# Shaping a nanobody against ExsA

The target is ExsA, the exoenzyme S synthesis regulatory protein of Gammaproteobacteria.

Target sequence: MIYALIDLRIKELLLLLAHGQQGASLLSVFRQLSNRQAERLQSFMENNYLKEWKLNEFAKEFGMGLTTFKELFSTIYNTSPRAWISERRIMYAHQLLINTDLSIVDISMEAGFSSQSYFTQSYRKRFGFTPSRARGDHDE

Starting nanobody: QLQLVESGGGLVQAGGSMRLSCAASGTVTFVVTGWHRQAPGKQRELVAKIIGSFTRYDDSVKGRFTISRDNTKNTVYLQMNSLKVEDTAVYYCAALPATSDFPKYWGQGTQVTVSS

Predicted starting complex, target first:
């Protein structure tokens, strides 16, 4: 819950010290800590976005409460976790469509969609054409 | 920002083996990675792809080449066994980042020469 607030207070303190006598060194440390945390969240999300987890389960597995997780996520990605996960699942399905011979049903299931119909609607909304059309000449 | 570095190419006798590596610099996670090759006077052609746990191979290399990925090192490998003179080519690593905002990336290429 307070991770993002504590982190903000630490950053505030470091910025005040940075305007003091050892600012360049402290700014370098601060930047490294921020970069490491962003990399940790990015790695976690890239490894888990296909998991059948509710949002609070994502937060728990990352090691924080839901509210704190959402705040951190928004800071790093500038979007909600739900929106980000949706976009990444659609992009994964798209890459499976153009790079494998998996059936459209199998792709929808692999990318975590509840049905092929919902997958097709979501895909069309995102790309402007159906999964079948995206695949082109392969017996369709 | 994203750079791909191939290694492992060189000269090998027919029937031999060679392993190519493609390491990505930076923090970007790959969604699709693959190997292409271009022989003298021919067009660049796909050799192998890996996306998630799914692999695809050109028919000419099935059973002889194996693509794999080490997620902890952001590295993709191409194990090439039972090499033939026809496998002589420049081999290129190709990757697509996990986001739609990044173009497909290519390495500089590594020469593989199979002598008879």
């Amino acid at each position: 819950m307070i991770y993002a607030l504590i982190d903000l207070r630490i950053k505030e303190l470091l910025l005040l010290l940075a305007h003091g006598q050892q600012g360049a060194s402290l700014l370098s440390v601060f930047r490294q800590l921020s970069n490491r945390q962003a990399e940790r969240l990015q790695s976690f999300m890239e490894n888990n976005y296909l998991k059948e987890w509710k949002l609070n389960e994502f937060a728990k597995e990352f090691g924080m409460g839901l509210t704190t997780f959402k705040e951190l996520f928004s800071t790093i990605y500038n979007t909600s976790p739900r929106a980000w996960i949706s976009e990444r699942r659609i992009m994964y399905a798209h890459q499976l469509l153009i790079n494998t011979d998996l059936s459209i049903v199998d792709i929808s299931m692999e990318a975590g969609f509840s049905s092929q119909s919902y997958f097709t609607q979501s895909y069309r909304k995102r790309f402007g054409f159906t999964p079948s059309r995206a695949r082109g000449d392969h017996d369709e | 920002q994203l750079q791909l570095v191939e290694s492992g190419g060189g000269l090998v006798q027919a029937g031999g083996s060679m392993r190519l590596s493609c390491a990505a610099s930076g923090t970007v996670t790959f969604v699709v990675t693959g190997w292409h090759r271009q022989a003298p006077g021919k067009q660049r052609e796909l050799v192998a792809k890996i996306i998630g746990s799914f692999t695809r191979y050109d028919d000419s290399v099935k059973g002889r080449f194996t693509i794999s990925r080490d997620n902890t090192k952001n590295t993709v490998y191409l194990q090439m066994n039972s090499l033939k003179v026809e496998d002589t080519a420049v081999y290129y690593c190709a990757a697509l980042p996990a986001t739609s905002d990044f173009p497909k990336y290519w390495g500089q290429g590594t020469q593989v020469t199979v002598s008879s």

The site combines helices and loops. On the target, a largely polar stretch from S43 to N48 leads into Y49 and L50, while a helix bearing Y92, Q95, L96 and N99 leads toward the acidic D101, D106 and E110. Both chains are numbered sequentially, without an antibody numbering scheme.

All structures and binding effects here are computed rather than measured, and may be mistaken. Each design is made from the best one so far, the parent, and compared with it.

## CDR2 and its neighboring loops

The first design makes the CDR2 edit K49F, and predicted affinity decreases. A flexible, charged hydrogen-bond donor becomes an aromatic ring. Neither this design nor the starting nanobody has a reliable position on the target, so no contact can explain the loss.

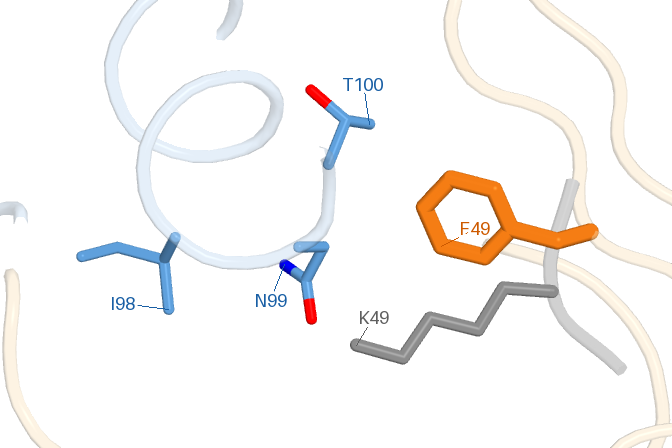
Binder edit K49F, with the old side chain in gray, the new one in orange, and target I98, N99 and T100 in blue. These views use one predicted model apiece and draw its polar contacts as dashes; the description keeps to bonds found in a majority of the models.

V32S, F54R and S100G, one edit in each CDR, together come out behind in the prediction. Two hydrophobic side chains become polar and CDR3 gains a flexible glycine, with the binding mode still unresolved.

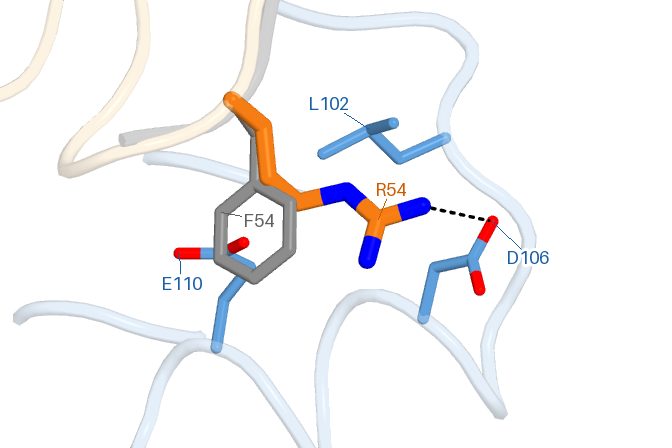
F54R with target L102, D106 and E110, the parent laid onto the new pose.

Combining F54R with D101N and K104N in the binder's CDR3 is expected to hurt. CDR2 gains a charge while CDR3 loses an opposite pair, but the placement is too uncertain to say which matters.

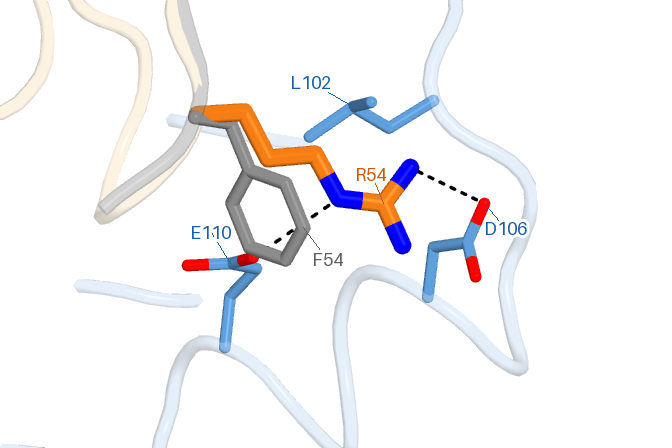
F54R and target L102, D106 and E110, with the parent superposed on the new pose.

With T29N in CDR1 and F54M and R56K in CDR2, predicted affinity falls. Each edit keeps its broad class (polar, hydrophobic, basic) while changing shape, and no dependable interface emerges.

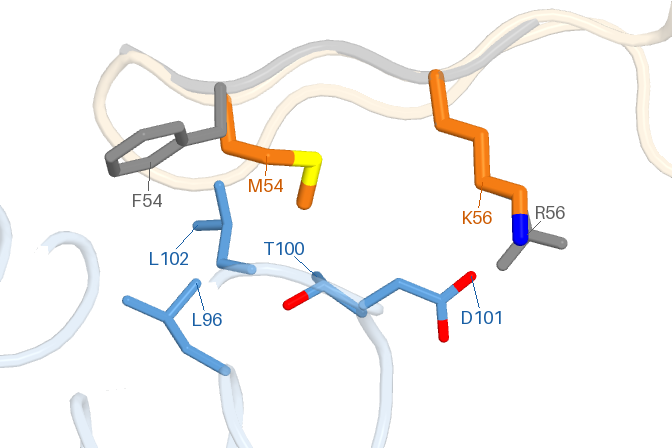
F54M and R56K with target L96, T100, D101 and L102, the parent overlaid on the new pose.

F30Y with F54G comes out behind in the prediction. CDR1 gains a hydroxyl and CDR2 loses a ring; without a settled complex, their effects cannot be traced to contacts.

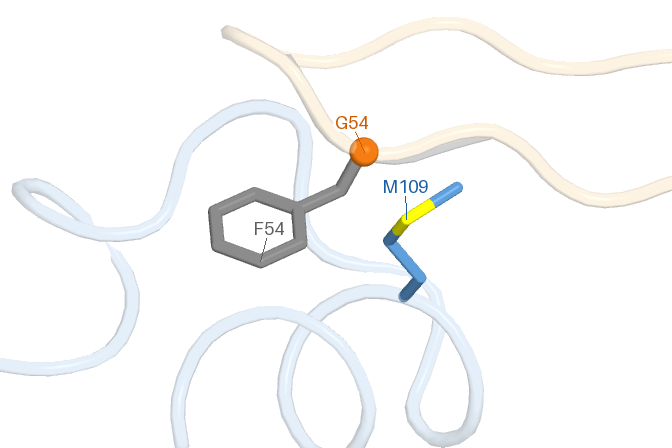
F54G with target M109, the parent laid onto the new pose.

The pair K49A and F54W is expected to hurt. It strips a charge from CDR2 and enlarges the loop's aromatic residue, leaving the docking in doubt.

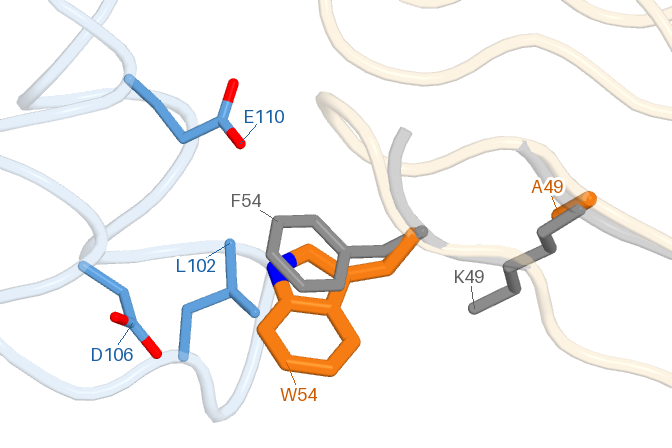
F54W and K49A with target L102, D106 and E110, the parent superposed on the new pose.

I51L, F54L and S100F together lower predicted affinity. Reshaping two hydrophobic residues in CDR2 and adding one to CDR3 yields no convincing fit.

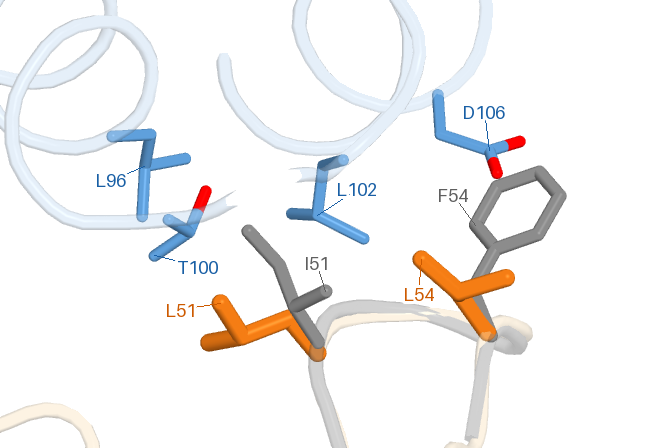
I51L and F54L with target L96, T100, L102 and D106, the parent overlaid on the new pose.

T27N and V32T in CDR1, with L96Y in CDR3, leave the prediction about level. All three offer hydrogen-bonding groups, but no partners can be assigned, and the parent stays.

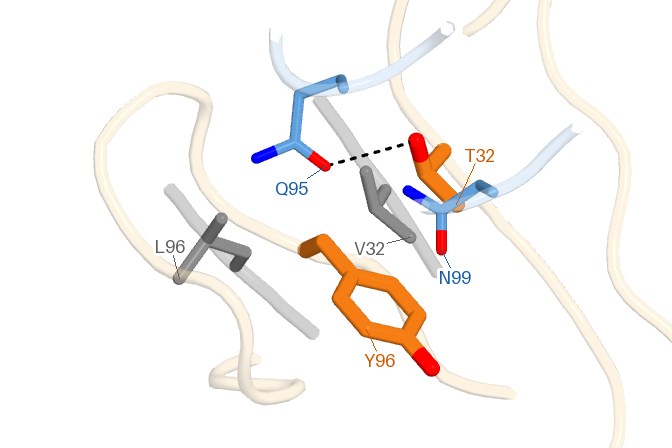
Binder edits V32T and L96Y with target Q95 and N99.

For F54Y with D101N, predicted affinity decreases. Adding a hydroxyl and neutralizing a binder acid are modest chemical changes, and the uncertain structure offers no explanation.

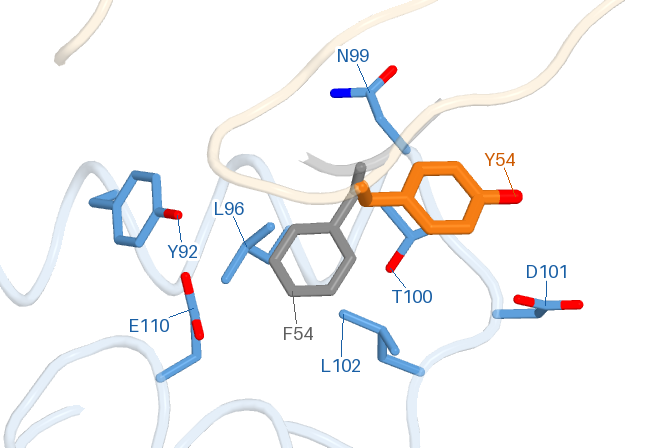
F54Y with target Y92, L96, N99, T100, D101, L102 and E110.

V32R, F54R and P103S come out behind in the prediction. The binder gains two positive charges and loses a backbone constraint in CDR3 without finding a clear orientation. The starting nanobody is still the parent.

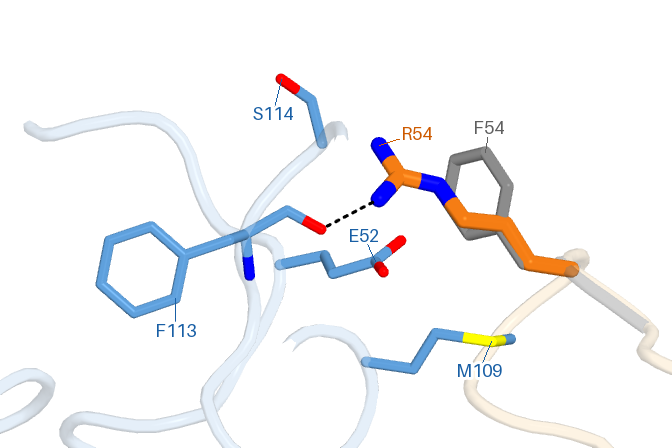
F54R with target E52, M109, F113 and S114, the parent laid onto the new pose.

## Around target Q95 and E110

With F30Y, S53R and L96Q, predicted affinity increases, and the nanobody now takes a well-defined position. In CDR2, R53 forms a salt bridge with target E110, using reach and charge that serine lacks. In CDR3, Q96 hydrogen-bonds to target Q95, which a leucine side chain cannot do. Binder Y30 has no persistent contact. The two polar pairings plausibly help orient the binder, although no edit is tested alone. All three are carried forward.

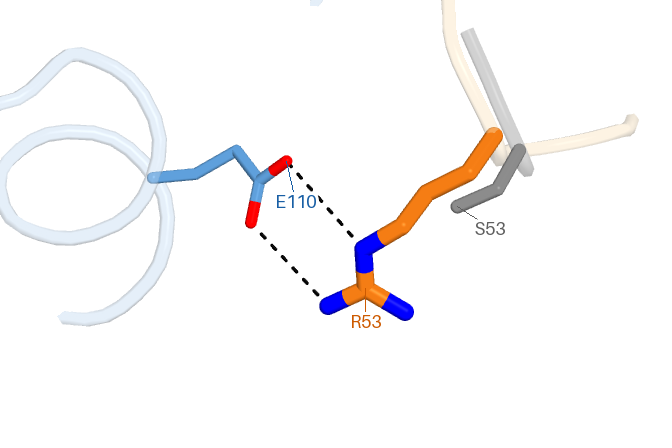
Binder edit S53R with target E110.

R53I, S100N and D101I are expected to hurt badly. In the parent, R53 pairs with target E110, S100 makes a backbone hydrogen bond to target Q95, and binder D101 hydrogen-bonds to target H94. After the edits, the placement is no longer reliable. Isoleucine offers neither charge nor side-chain hydrogen bonding, so lost polar contacts are a likely cause.

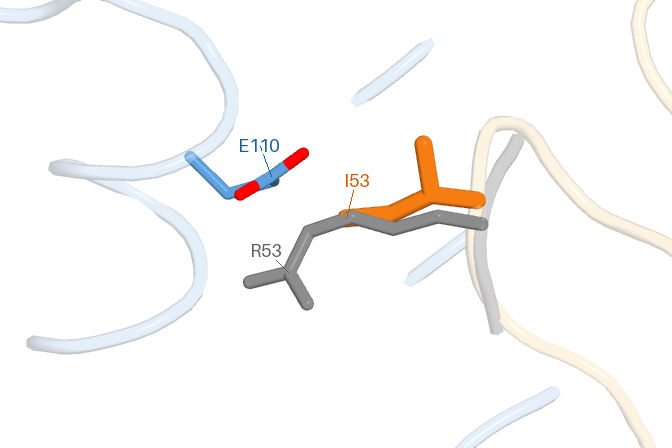
Binder edit R53I with target E110.

T33M with F54G comes out ahead in the prediction. Binder position 33, in CDR1, makes no lasting target contact before or after. Binder F54 lay against target L96, L102 and E110, whereas G54 only grazes target T100 and L102.

The nanobody also shifts. Its T27 now rests against target N47 and hydrogen-bonds to it, and its Y30 gains target Y49. In exchange, binder V31 leaves target Q95 and binder I51 leaves target N99. Removing the ring may let CDR1 settle closer, but F54G fell behind earlier alongside F30Y, so any benefit may depend on this parent or come from M33. Both edits are kept.

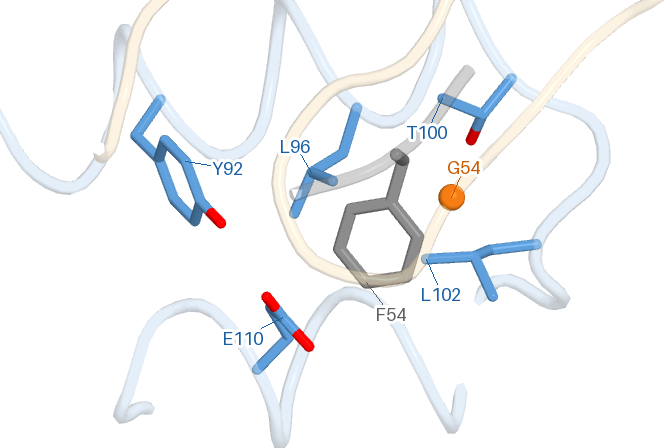
F54G with target Y92, L96, T100, L102 and E110.

## CDR1 and the target's E46 to L50 stretch

Y30F, R53S and G54R together cut predicted affinity sharply. The parent's Y30 nestles among target N47, N48, Y49, L50 and Y92, its R53 pairs with target E110, and its G54 sits lightly by target T100 and L102. The new design has no trustworthy orientation. Losing the hydroxyl, losing the salt bridge and restoring bulk at position 54 could each contribute.

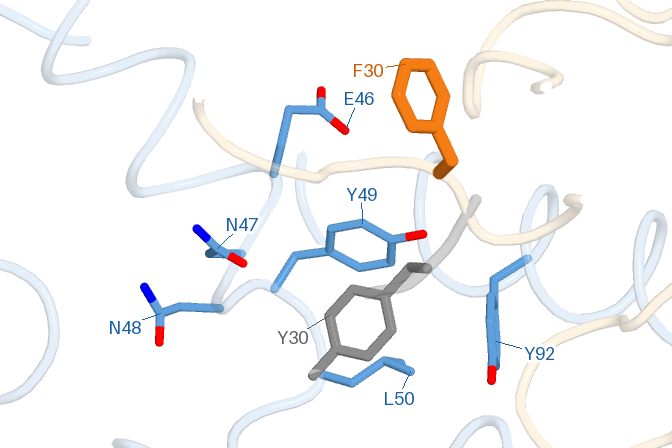
Y30F laid onto the parent's pose, with target E46, N47, N48, Y49, L50 and Y92.

Y30F with S100G comes out far behind in the prediction, and the docking becomes uncertain even with R53 intact. Phenylalanine keeps the ring, but tyrosine's hydroxyl may better suit a target patch mixing amides and aromatics. Glycine could in principle keep the backbone hydrogen bond from binder S100 to target Q95, yet may loosen the loop that presents it. Either edit could be responsible.

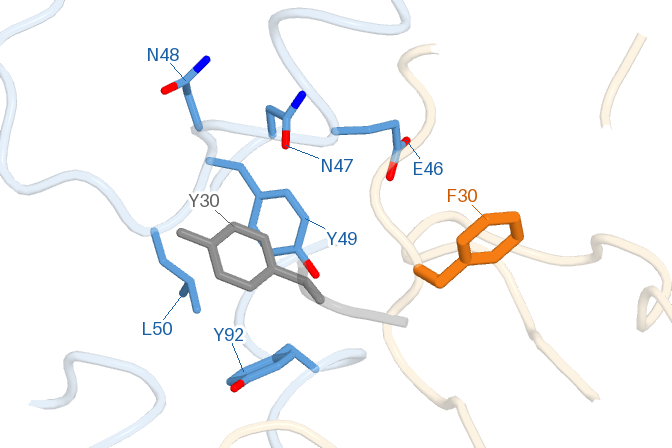
Y30F and target E46, N47, N48, Y49, L50 and Y92, with the design superposed on the parent's pose.

V31Y alone increases predicted affinity greatly. Valine had no sustained target contact, and the tyrosine only brushes target E46, which hardly explains so large a gain. More changes around it: binder T27 and Y30 now lie against target E46, and binder A98 against target Y92, though T27 loses its hydrogen bond to target N47. The larger side chain may act indirectly, by seating CDR1 and CDR3 more snugly. This design becomes the parent.

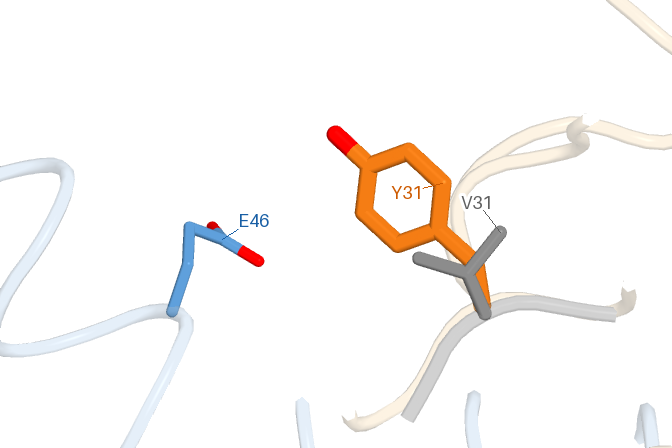
Binder edit V31Y with target E46.

## The target helix around Y92

I51P, T99Y and S100I are expected to hurt severely. The parent's I51 covers target Y92, Q95 and L96, its T99 leans on target R88, and its S100 has the backbone hydrogen bond to target Q95. The edited binder cannot be placed with confidence. Proline may distort CDR2 and spoil a hydrophobic fit, while two bulkier residues may crowd CDR3 against the helix; the effects cannot be separated.

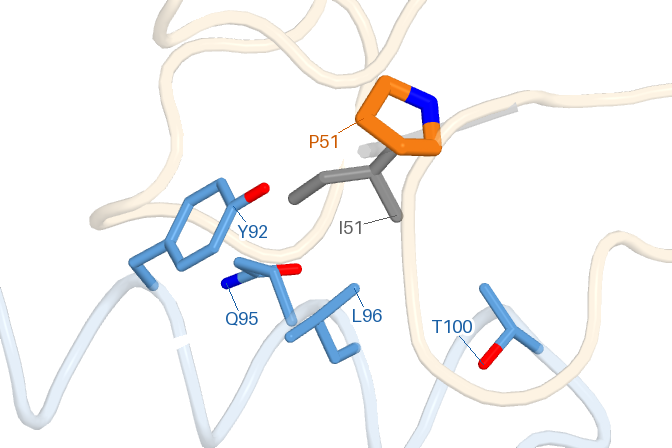
I51P laid onto the parent's pose, with target Y92, Q95, L96 and T100.

## The whole interface

The best design carries F30Y, V31Y, T33M, S53R, F54G and L96Q. It comes out far ahead of the start in the prediction, with a confidently modelled interface.

Final nanobody: QLQLVESGGGLVQAGGSMRLSCAASGTVTYYVMGWHRQAPGKQRELVAKIIGRGTRYDDSVKGRFTISRDNTKNTVYLQMNSLKVEDTAVYYCAAQPATSDFPKYWGQGTQVTVSS

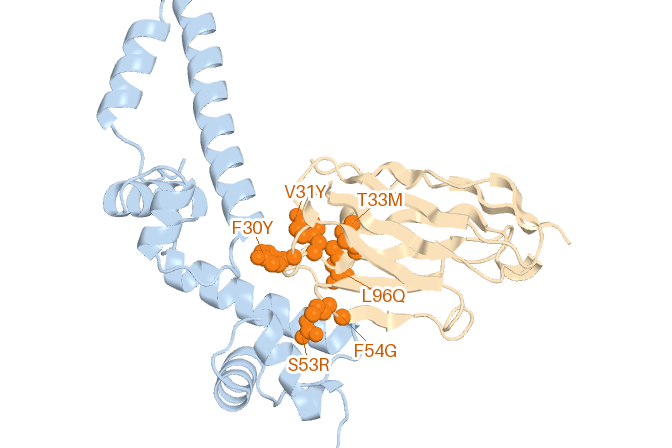
The final complex, with the target pale blue, the binder pale orange, and side chains that differ from the start as orange spheres.

The predictions favor a binder that engages this site with all three CDRs. In CDR1, that means a tyrosine at 30 against target E46 through L50 and Y92, with small polar residues nearby: T27 and T29 hydrogen-bond to target S43 and N47, respectively. Tyrosine at binder position 31 is the only gain isolated to one edit.

In CDR2, they favor hydrophobic I51 against the helix, with basic residues around it. Binder K49 hydrogen-bonds to target N99, and R53 pairs with target E110. Binder R56 forms a salt bridge with target D101 and hydrogen-bonds to the target backbone at I98 and T100. Glycine at binder position 54 is supported only in combination with M33 and the earlier retained edits.

In CDR3, they favor hydrogen bonds to target Q95, from binder Q96 and through the backbone at A98 and S100, with the compact T99 against target R88.

The predictions disfavor phenylalanine at binder position 49. Judging from combined edits, they also argue against removing the Y30 hydroxyl or the R53 charge, putting proline at 51, and replacing the small polar residues at 99 and 100.